The target is a protein from Hydra vulgaris, general transcription factor II-I repeat domain-containing protein 2A-like, and this sequence may be just one domain of it: MYNVNRHYTTKHAATYDKFKDQFRVDKVELLKKNFIGQQSIMKSKVISSYSATKISFLIAESIAKSGQPFSSGDLIKNSIKQFCNEVCPEKIQFAEDLSLSHQTIARRVKDLSKNIELALKEKLCKCEAYSLALDESTDRSDTAQLAIFIRFITSNFEIIEELLDFRHMKGTTKGEDILSEVKKTMIKFDLPETKLSGVTTDGAYSMKGKNIGFVALFKKSINHNILSYHCIIHQEQLCA

The starting binder is a 70-residue miniprotein: SRRRRIFRIALDILKSSVEKILKDDDDDDDDDDDDSAAPNVRNSLIALVLFFGDDDDDIEEVLELLRRLR

Co-folded model of the target and the binder:
Amino acid sequence: MYNVNRHYTTKHAATYDKFKDQFRVDKVELLKKNFIGQQSIMKSKVISSYSATKISFLIAESIAKSGQPFSSGDLIKNSIKQFCNEVCPEKIQFAEDLSLSHQTIARRVKDLSKNIELALKEKLCKCEAYSLALDESTDRSDTAQLAIFIRFITSNFEIIEELLDFRHMKGTTKGEDILSEVKKTMIKFDLPETKLSGVTTDGAYSMKGKNIGFVALFKKSINHNILSYHCIIHQEQLCA
Amino acid sequence: SRRRRIFRIALDILKSSVEKILKDDDDDDDDDDDDSAAPNVRNSLIALVLFFGDDDDDIEEVLELLRRLR
């Protein structure tokens, strides 16, 4: 999962905080339990290993959210070692034991992403109606990206907002290309078209065109009426 | 804000429709009702909260109406 650092990211900061709260709490508690159970033999090493694992997940999450390369882990480890040498030398062995290699960061990001996806799929089992919101942007490699957000109501009358998927666009970003990616995401998450209430889009040209824009194509592909809303994001109108 | 004004106007209209439906629902159950107004009002409340529900108190107000129509 990539860091979404746009206007929607600012408006969805609370949604990212919810993801953090749902992330890995159960796994962390299991790791704590396992380490405490071996306390009498390896107590300081077990505690340090647990903390090092927890920190590797926190740093990997930060790297992914900021869009930094996974090799940034080496720089971060060296910075932690420098801090420990100057401020808390008794902690230097903890800093040495941190695994923040490119491979470790990649594994942590993959685990975090998989857990988020599985948790969202579980919540979606209770979905009674949903809407989608789309945000098109460009990443650091000048590649177009499509962020797809979902807002849904459950059978228990709860409203849930989540980042549903993040897609890298191949080639052009015409309306039909955006439609194809949205449909792939709907299939990936088993979202029934019959429960779709509508879609919110930014004002990009590829979204708007009467016959060839994404919204027009999406409405034609759905067998019932859906609402559409163009979110015009200007400084004056949105102060969330 | 403009969004909240849209929400409040639409909700006031829908509240009136909800009260009418709840008052008219004194008759015996009839399974063969194909064009009841209640599903349209329910769907409109759902759309309202999904597209314009920004404030938690406003959202809960719509959710309460949905529970009454269940």
């Amino acid at each position: 999962m990539y860091n979404v650092n746009r206007h929607y990211t600012t408006k969805h900061a609370a949604t990212y905080d919810k993801f953090k709260d749902q992330f890995r709490v159960d796994k962390v508690e299991l790791l704590k339990k396992n380490f405490i159970g071996q306390q009498s033999i390896m107590k300081s090493k077990v505690i340090s290993s647990y903390s090092a694992t927890k920190i590797s997940f926190l740093i990997a999450e930060s790297i992914a959210k900021s869009g930094q390369p996974f090799s940034s882990g080496d720089l971060i480890k060296n910075s932690i070692k420098q801090f420990c040498n100057e401020v808390c030398p008794e902690k230097i062995q903890f800093a040495e034991d941190l695994s923040l290699s490119h491979q470790t960061i990649a594994r942590r990001v993959k685990d975090l992403s998989k857990n988020i996806e599985l948790a969202l799929k579980e919540k979606l089992c209770k979905c009674e109606a949903y809407s989608l919101a789309l945000d098109e942007s460009t990443d650091r490699s000048d590649t177009a990206q499509l962020a797809i957000f979902i807002r849904f109501i459950t059978s228990n009358f709860e409203i849930i907002e989540e980042l549903l998927d993040f897609r890298h666009m191949k080639g052009t970003t015409k309306g039909e290309d955006i439609l194809s990616e949205v449909k792939k995401t709907m299939i990936k998450f088993d979202l029934p078209e019959t429960k779709l209430s509508g879609v919110t889009t930014d004002g990009a040209y590829s979204m708007k065109g009467k016959n060839i824009g994404f919204v027009a194509l999406f409405k034609k592909s759905i067998n019932h009426n859906i609402l559409s809303y163009h979110c015009i994001i200007h400084q004056e109108q949105l102060c969330a | 804000s403009r969004r909240r004004r849209i929400f409040r106007i639409a909700l006031d209209i829908l509240k009136s429709s909800v009260e009418k439906i709840l008052k008219d629902d004194d008759d015996d159950d009839d399974d063969d009702d194909d064009d009841s107004a209640a599903p349209n009002v329910r769907n409109s409340l759902i759309a309202l909260v999904l597209f314009f529900g920004d404030d938690d108190d406003d959202i809960e107000e719509v959710l309460e109406l949905l529970r009454r129509l269940r």

The site lies mostly on the target's strands. The binder's second helix sets Leu50 against the target's Ala129, Tyr130, Arg151 and Phe152, and reaches across to its Leu227 and Tyr229. The backbone of binder residues 49, 50 and 53 hydrogen-bonds to the target's Arg151, while the third helix rests on the target's Phe157.

Every structure and outcome here is computed rather than measured. We compare each trial with the baseline, the best design so far. As we go, positions up to 70 belong to the binder, and higher numbers to the target.

## Trial 1: Leu50 and Leu63

We begin with Leu50 to Tyr and Leu63 to Phe. Leu50 sits in the middle of the site, and Leu63, in the third helix, touches the target's Phe157.

Applied to this binder, the pair is predicted to be highly detrimental. No reliable pose emerges, so we have no new contacts to read. Both side chains grow, and crowding is plausible, but we cannot yet say where.

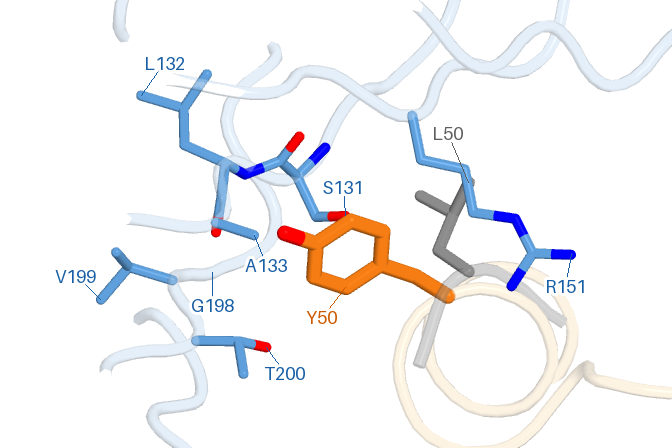
Leu50 to Tyr, laid onto the baseline's pose near the target's Ser131, Arg151 and Gly198, with the old side chain gray, the new one orange and target residues blue. Here and below, any dashes link polar atoms that lie close in one sampled model; the text follows the consensus of the predictions, so the two can differ.

## Trial 2: Ala47 and Leu66

Next come Ala47 to Glu and Leu66 to Phe. Ala47, in the second helix, grazes the target's Leu227, and Leu66, in the third, lies against its Phe157.

With these in place, the binder is expected to underperform the baseline. Its position on the target becomes uncertain. A charge beside a leucine could be costly, as could extra bulk against Phe157.

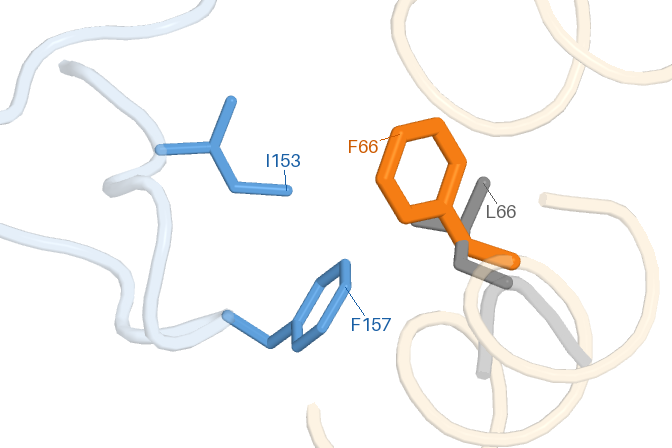
Leu66 to Phe, with the target's Ile153 and Phe157.

## Trial 3: Arg3 and Leu50

Now take Arg3 to Ala and Leu50 to Lys. Arg3, in the first helix, only brushes the target's Tyr229, whereas Leu50 both packs against Arg151 and bonds to it through the backbone.

This variant is a much worse binder in the prediction, and it finds no convincing pose. I suspect the lysine, which would bring a positive charge into close packing beside an arginine, though its effect is not isolated.

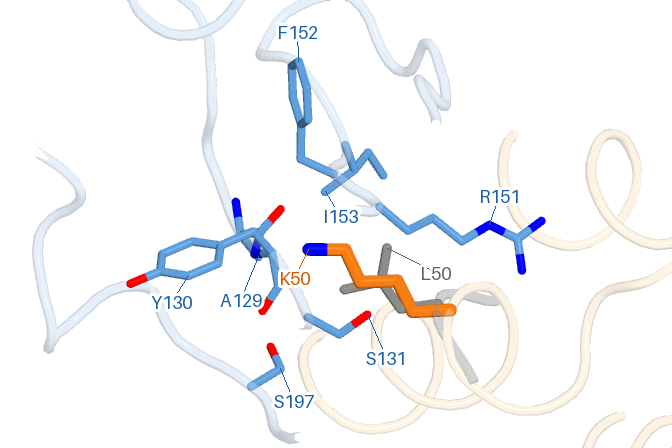
Leu50 to Lys, laid onto the baseline's pose among the target's Ala129, Tyr130, Arg151 and Phe152.

## Trial 4: Phe52 and Leu66

Here the substitutions are Phe52 to Ile and Leu66 to Pro. Phe52 ends the second helix against the target's Tyr229, and Leu66 touches its Phe157.

For predicted binding, the combination is severely detrimental. There is no trustworthy pose to inspect. Proline cannot donate the backbone hydrogen bond a helix needs, and isoleucine gives up a ring-to-ring contact, so both may contribute.

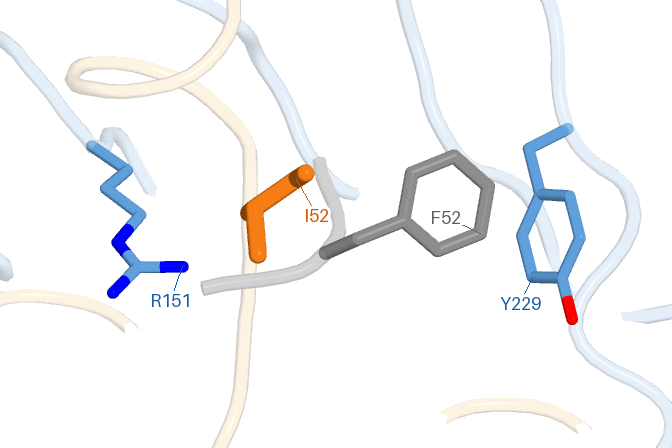
Phe52 to Ile, laid onto the baseline's pose with the target's Arg151 and Tyr229.

## Trial 5: Phe52 and Leu63

We turn to Phe52 to Lys and Leu63 to Pro. The original residues meet the target's aromatic rings, Tyr229 and Phe157 respectively.

Taken together, these appear to disfavor binding in the model. Again the binder has no dependable placement. Losing the ring at 52 while disturbing the third helix would be a reasonable explanation.

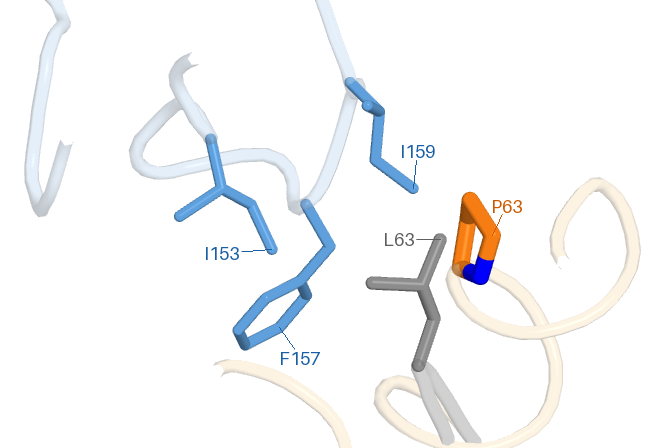
Leu63 to Pro, with the target's Ile153, Phe157 and Ile159.

## Trial 6: Asn43 and Leu63

Consider Asn43 to Arg with Leu63 to Phe. Asn43, in the second helix, has no lasting contact with the target, and Leu63 reaches only Phe157.

The computed verdict is an improvement, and both substitutions enter the baseline. Phe63 spans the target's Ile153, Phe157 and Ile159. The binder's Val49 and Leu50 also pick up Ile153, and Leu50 gains Ser131.

Arg43 makes no steady contact, so my inference is that the larger ring covers this hydrophobic patch better, although we have not tested it alone. Looking back, that makes Tyr50 the likelier problem in trial 1.

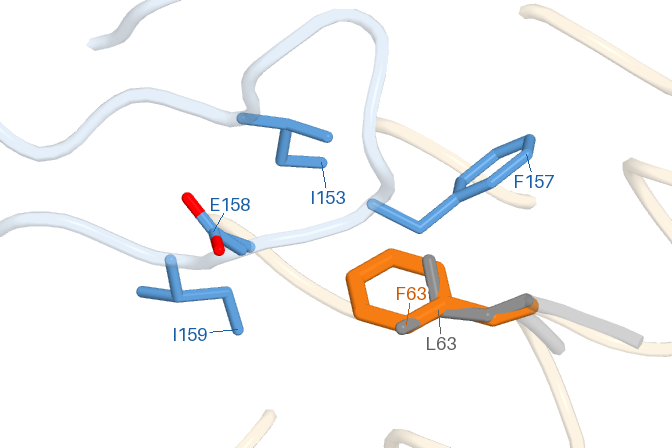
Leu63 to Phe, with the target's Ile153, Phe157 and Ile159.

## Trial 7: Leu50 and Asp54

Now we have Leu50 to Phe and Asp54 to Glu. Leu50 is surrounded by target residues 129 to 131 and 151 to 153. Asp54, in the loop after the second helix, touches nothing consistently.

These substitutions are predicted to harm binding greatly, and no clear pose survives. Phenylalanine is hydrophobic, as leucine is, so position 50 may demand a particular shape as well. We cannot rule out a cost from Glu54.

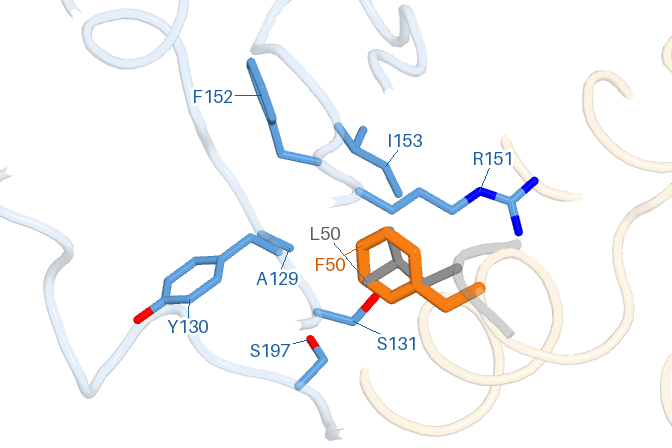
Leu50 to Phe, with the target's Ala129, Ser131, Arg151 and Ile153.

## Trial 8: Arg3 and Phe63

The next pair is Arg3 to Leu and Phe63 to Arg. In this baseline Arg3 has no steady partner, while Phe63 covers the target's Ile153, Phe157 and Ile159.

So altered, the binder is expected to fall short of the baseline. Its pose is unresolved, probably because a charged side chain is a poor replacement on that greasy patch.

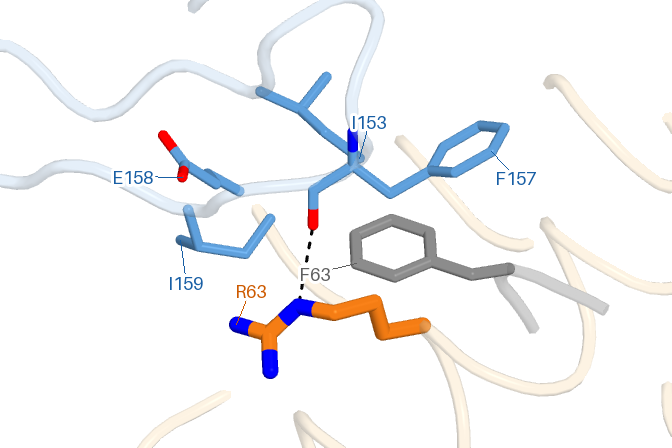
Phe63 to Arg, with the target's Ile153, Phe157 and Ile159.

## Trial 9: Phe63 and Arg67

Here we make Phe63 to Tyr and Arg67 to Gln. They sit a helical turn apart, and both original residues lean on the target's Phe157.

The variant is modelled as a far poorer binder, with no credible placement. Tyrosine's hydroxyl may lack a partner among these hydrophobic residues, and the shorter glutamine may cover less of Phe157.

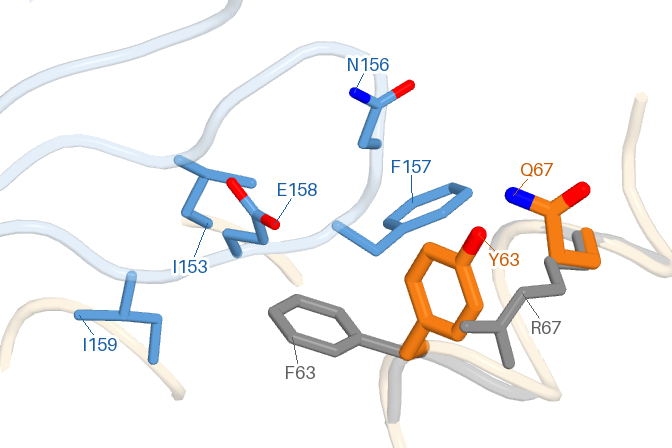
Phe63 to Tyr and Arg67 to Gln, laid onto the baseline's pose near the target's Ile153, Phe157 and Ile159.

## Trial 10: Ala47 and Phe51

Back in the second helix, we try Ala47 to Gly and Phe51 to Val. Ala47 skims the target's Leu227, and Phe51 presses against its Ser131, Gly198, Leu227 and Tyr229.

For predicted binding, this pair is strongly beneficial, and we carry both forward. Val51 keeps only Gly198 and Leu227, while Gly47 lightly touches Ser197 and Leu227. The binder's Arg3 and Ile6 now pack against Tyr229, and Leu50 trades its packing on Ser131 for a backbone hydrogen bond. Val49 loses Ile153 and Ile159.

Perhaps a slimmer helix face seats better on the strands and lets the first helix approach. Notice that a side chain can touch many residues without being the best fit. Which substitution matters more remains open.

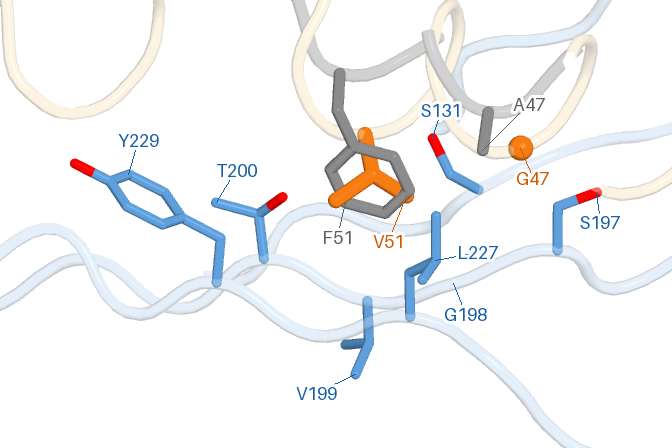
Phe51 to Val and Ala47 to Gly, with the target's Ser197, Gly198, Leu227 and Tyr229.

## Trial 11: Arg3 and Ile59

Next are Arg3 to Lys and Ile59 to Arg. Arg3 rests on the target's Tyr229, and Ile59, in the third helix, on its Ile159.

Together they appear to favor binding in the calculation, and this becomes the baseline. Lys3 stays on Tyr229. Arg59 keeps Ile159 and adds a salt bridge to the target's Glu161, despite lying near the like charge of Arg151. The binder's Asp54 now forms a salt bridge with Arg151, and Val49 regains Ile159.

Arginine probably suits this spot because its stem can pack while its tip reaches the acid, though Lys3 may share the credit.

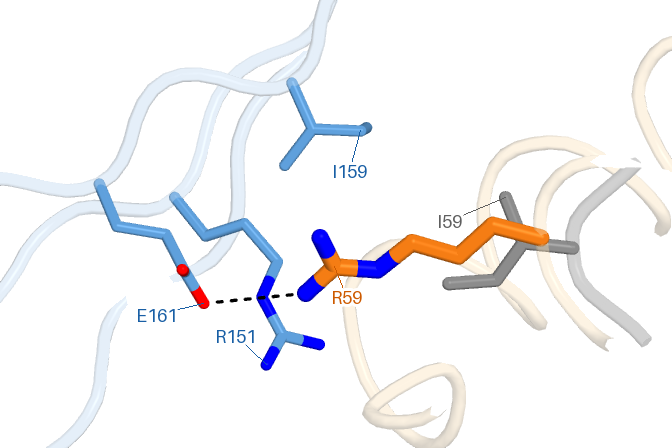
Ile59 to Arg, with the target's Arg151, Ile159 and Glu161.

## Trial 12: Ser44 and Glu64

Now consider Ser44 to Asn, in the second helix, and Glu64 to Pro, in the third. Neither original residue has a stable contact with the target.

The predicted result is a major setback. The new residues make no steady contact either, but Asp54 loses its salt bridge to the target's Arg151. Contacts alone hardly explain so large a drop; proline may distort the helix that presents Arg59 and Phe63.

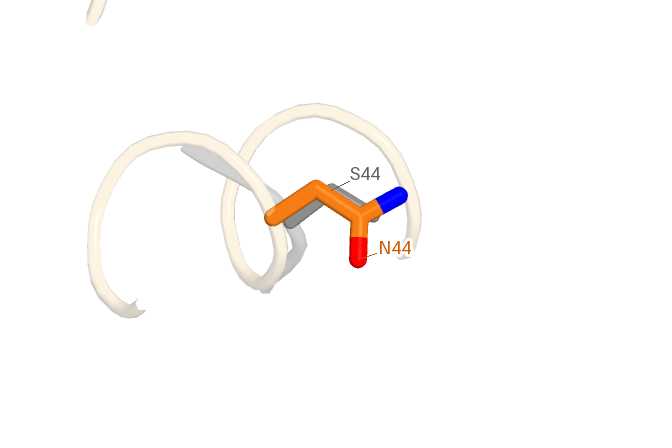
Ser44 to Asn, with no target residue close enough to be drawn.

## Trial 13: Gly53 and Arg70

We move to Gly53 to Asp and Arg70 to Leu. Gly53, in the loop, bonds through its backbone to the target's Arg151. Arg70, at the chain's end, packs on the target's Phe157 and hydrogen-bonds to the backbone of Ser155.

In this binder, the pair is predicted to be very damaging. Asp53 keeps the backbone bond and gains a salt bridge to Arg151. However, Leu50 loses its hydrogen bond to that arginine, and the salt bridges of Asp54 and Arg59 both vanish. Leu70 gives up Ser155 and scarcely reaches Phe157. The new charge pair seems to come at the expense of an existing network.

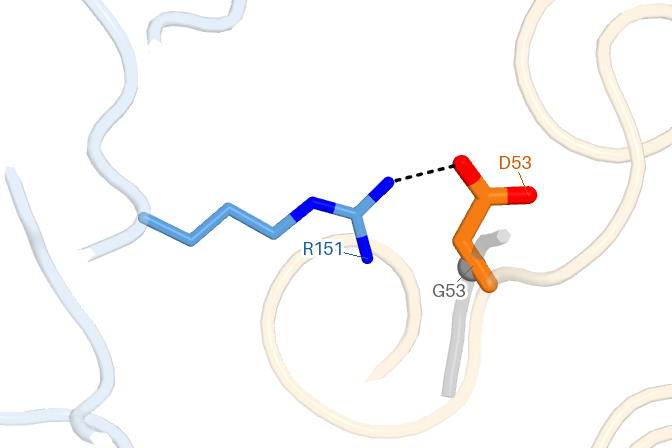
Gly53 to Asp, with the target's Arg151.

## Trial 14: Arg2 and Gly53

Here we try Arg2 to Glu and Gly53 to Ala. Arg2, in the first helix, just grazes the target's Tyr229, and Gly53 offers its backbone to Arg151.

With both in place, the binder is expected to trail the baseline. Glu2 brushes Tyr229 and Ile232, and Ala53 retains the backbone bond. Val49, though, loses both its bond to Arg151 and its packing on Ile159. Both replacements of Gly53 coincide with lost bonds nearby, suggesting that this turn needs glycine's small size or flexibility.

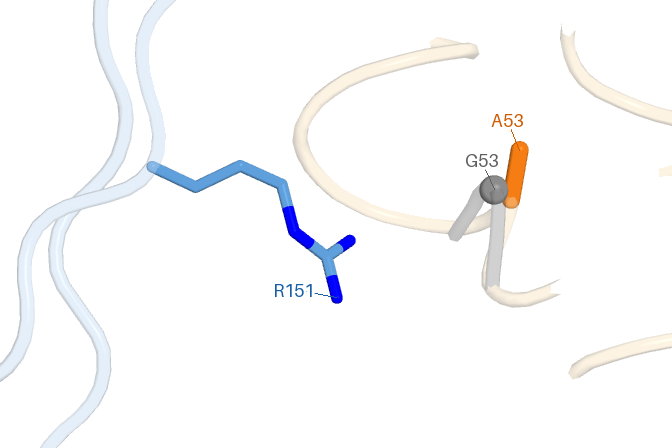
Gly53 to Ala, with the target's Arg151.

## Trial 15: Ile46 and Leu50

Take Ile46 to Tyr with Leu50 to Tyr. Ile46 lightly touches the target's Ala129, Ile153 and Ser197. A turn along the helix, Leu50 packs centrally, with backbone bonds to Ser131 and Arg151.

This variant is computed to be a much weaker binder, and its pose shifts. Tyr46 packs on and hydrogen-bonds to the target's Glu128, and Tyr50 bonds to the backbone of Ala129 and Ile153. The binder's Arg42 gains a salt bridge to Glu128, and Arg43 meets Ser197 and His224.

Yet Val49, Gly53 and Asp54 all lose their bonds to Arg151, and position 50 loses its bond to Ser131. The bulky rings probably push the helix out of its seat, at a cost the new contacts do not repay.

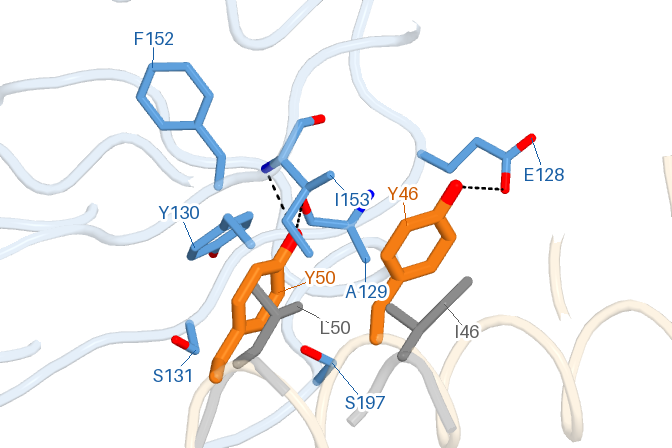
Leu50 to Tyr and Ile46 to Tyr, with the target's Glu128, Ala129, Ser131 and Ile153.

## Trial 16: Arg59 and Phe63

Now come Arg59 to Met and Phe63 to Tyr. Arg59 packs on the target's Ile159 and pairs with Glu161, near Arg151, while Phe63 spans Ile153, Phe157 and Ile159.

For predicted binding, these are heavily detrimental. Met59 keeps Ile159 but cannot form the salt bridge, and Tyr63 touches only Phe157. Asp54 also loses Arg151, and Arg67 loses Phe157. As in trial 9, a hydroxyl may sit badly on this patch, although the missing charge could matter too.

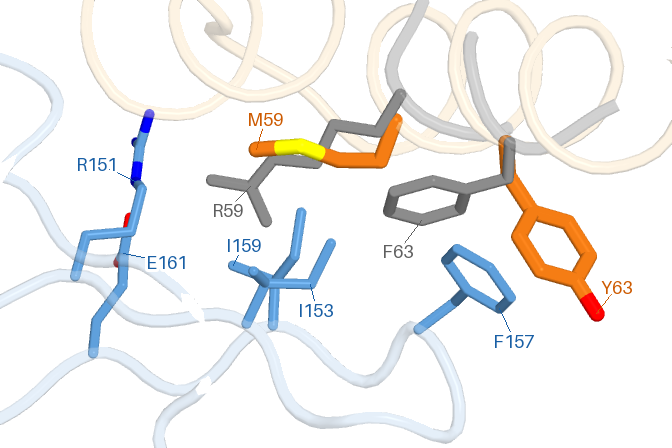
Arg59 to Met and Phe63 to Tyr, with the target's Arg151, Ile153, Phe157, Ile159 and Glu161.

## What this target wants

The best design is the one from trial 11, carrying Arg3 to Lys, Asn43 to Arg, Ala47 to Gly, Phe51 to Val, Ile59 to Arg and Leu63 to Phe. It is predicted to bind far better than the starting design, with a confidently modelled interface.

Here is its sequence: SRKRRIFRIALDILKSSVEKILKDDDDDDDDDDDDSAAPNVRRSLIGLVLVFGDDDDDREEVFELLRRLR

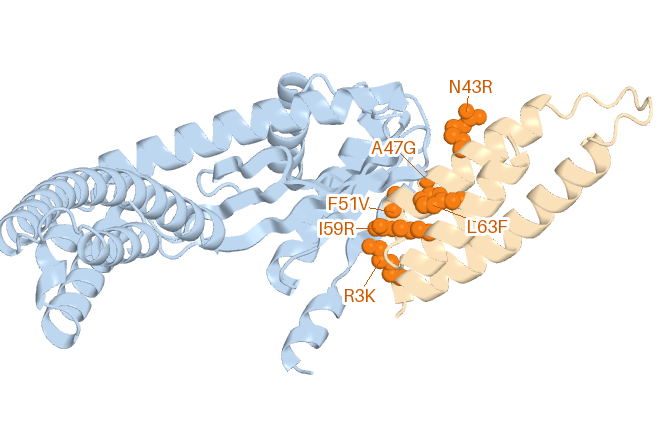
The whole final complex, with the target pale blue, the binder pale orange and the side chains that differ from the start as orange spheres.

Substitutions always came in pairs, so preferences at single positions are inferences. At the center, the predictions favor leucine at binder position 50, with small neighbors: Gly47 and Val51, facing the target's Leu227. They favor keeping the target's Arg151 engaged by the backbone of Val49, Leu50 and Gly53, and by the acid of Asp54.

On one flank, the favored design gathers Lys3, Ile6 and Phe52 around the target's Tyr229. On the other, it lays the nonpolar ring of Phe63 across Ile153, Phe157 and Ile159, with Leu66, Arg67 and Arg70 also on Phe157. A long, positive side chain at 59 reaches the target's Glu161.

The predictions argue against rings or lysine at 50, a side chain at 53, tyrosine or arginine at 63, and proline in the third helix, even where it has no target contact. Above all, they disfavor adding contacts at the price of the bonds around Arg151.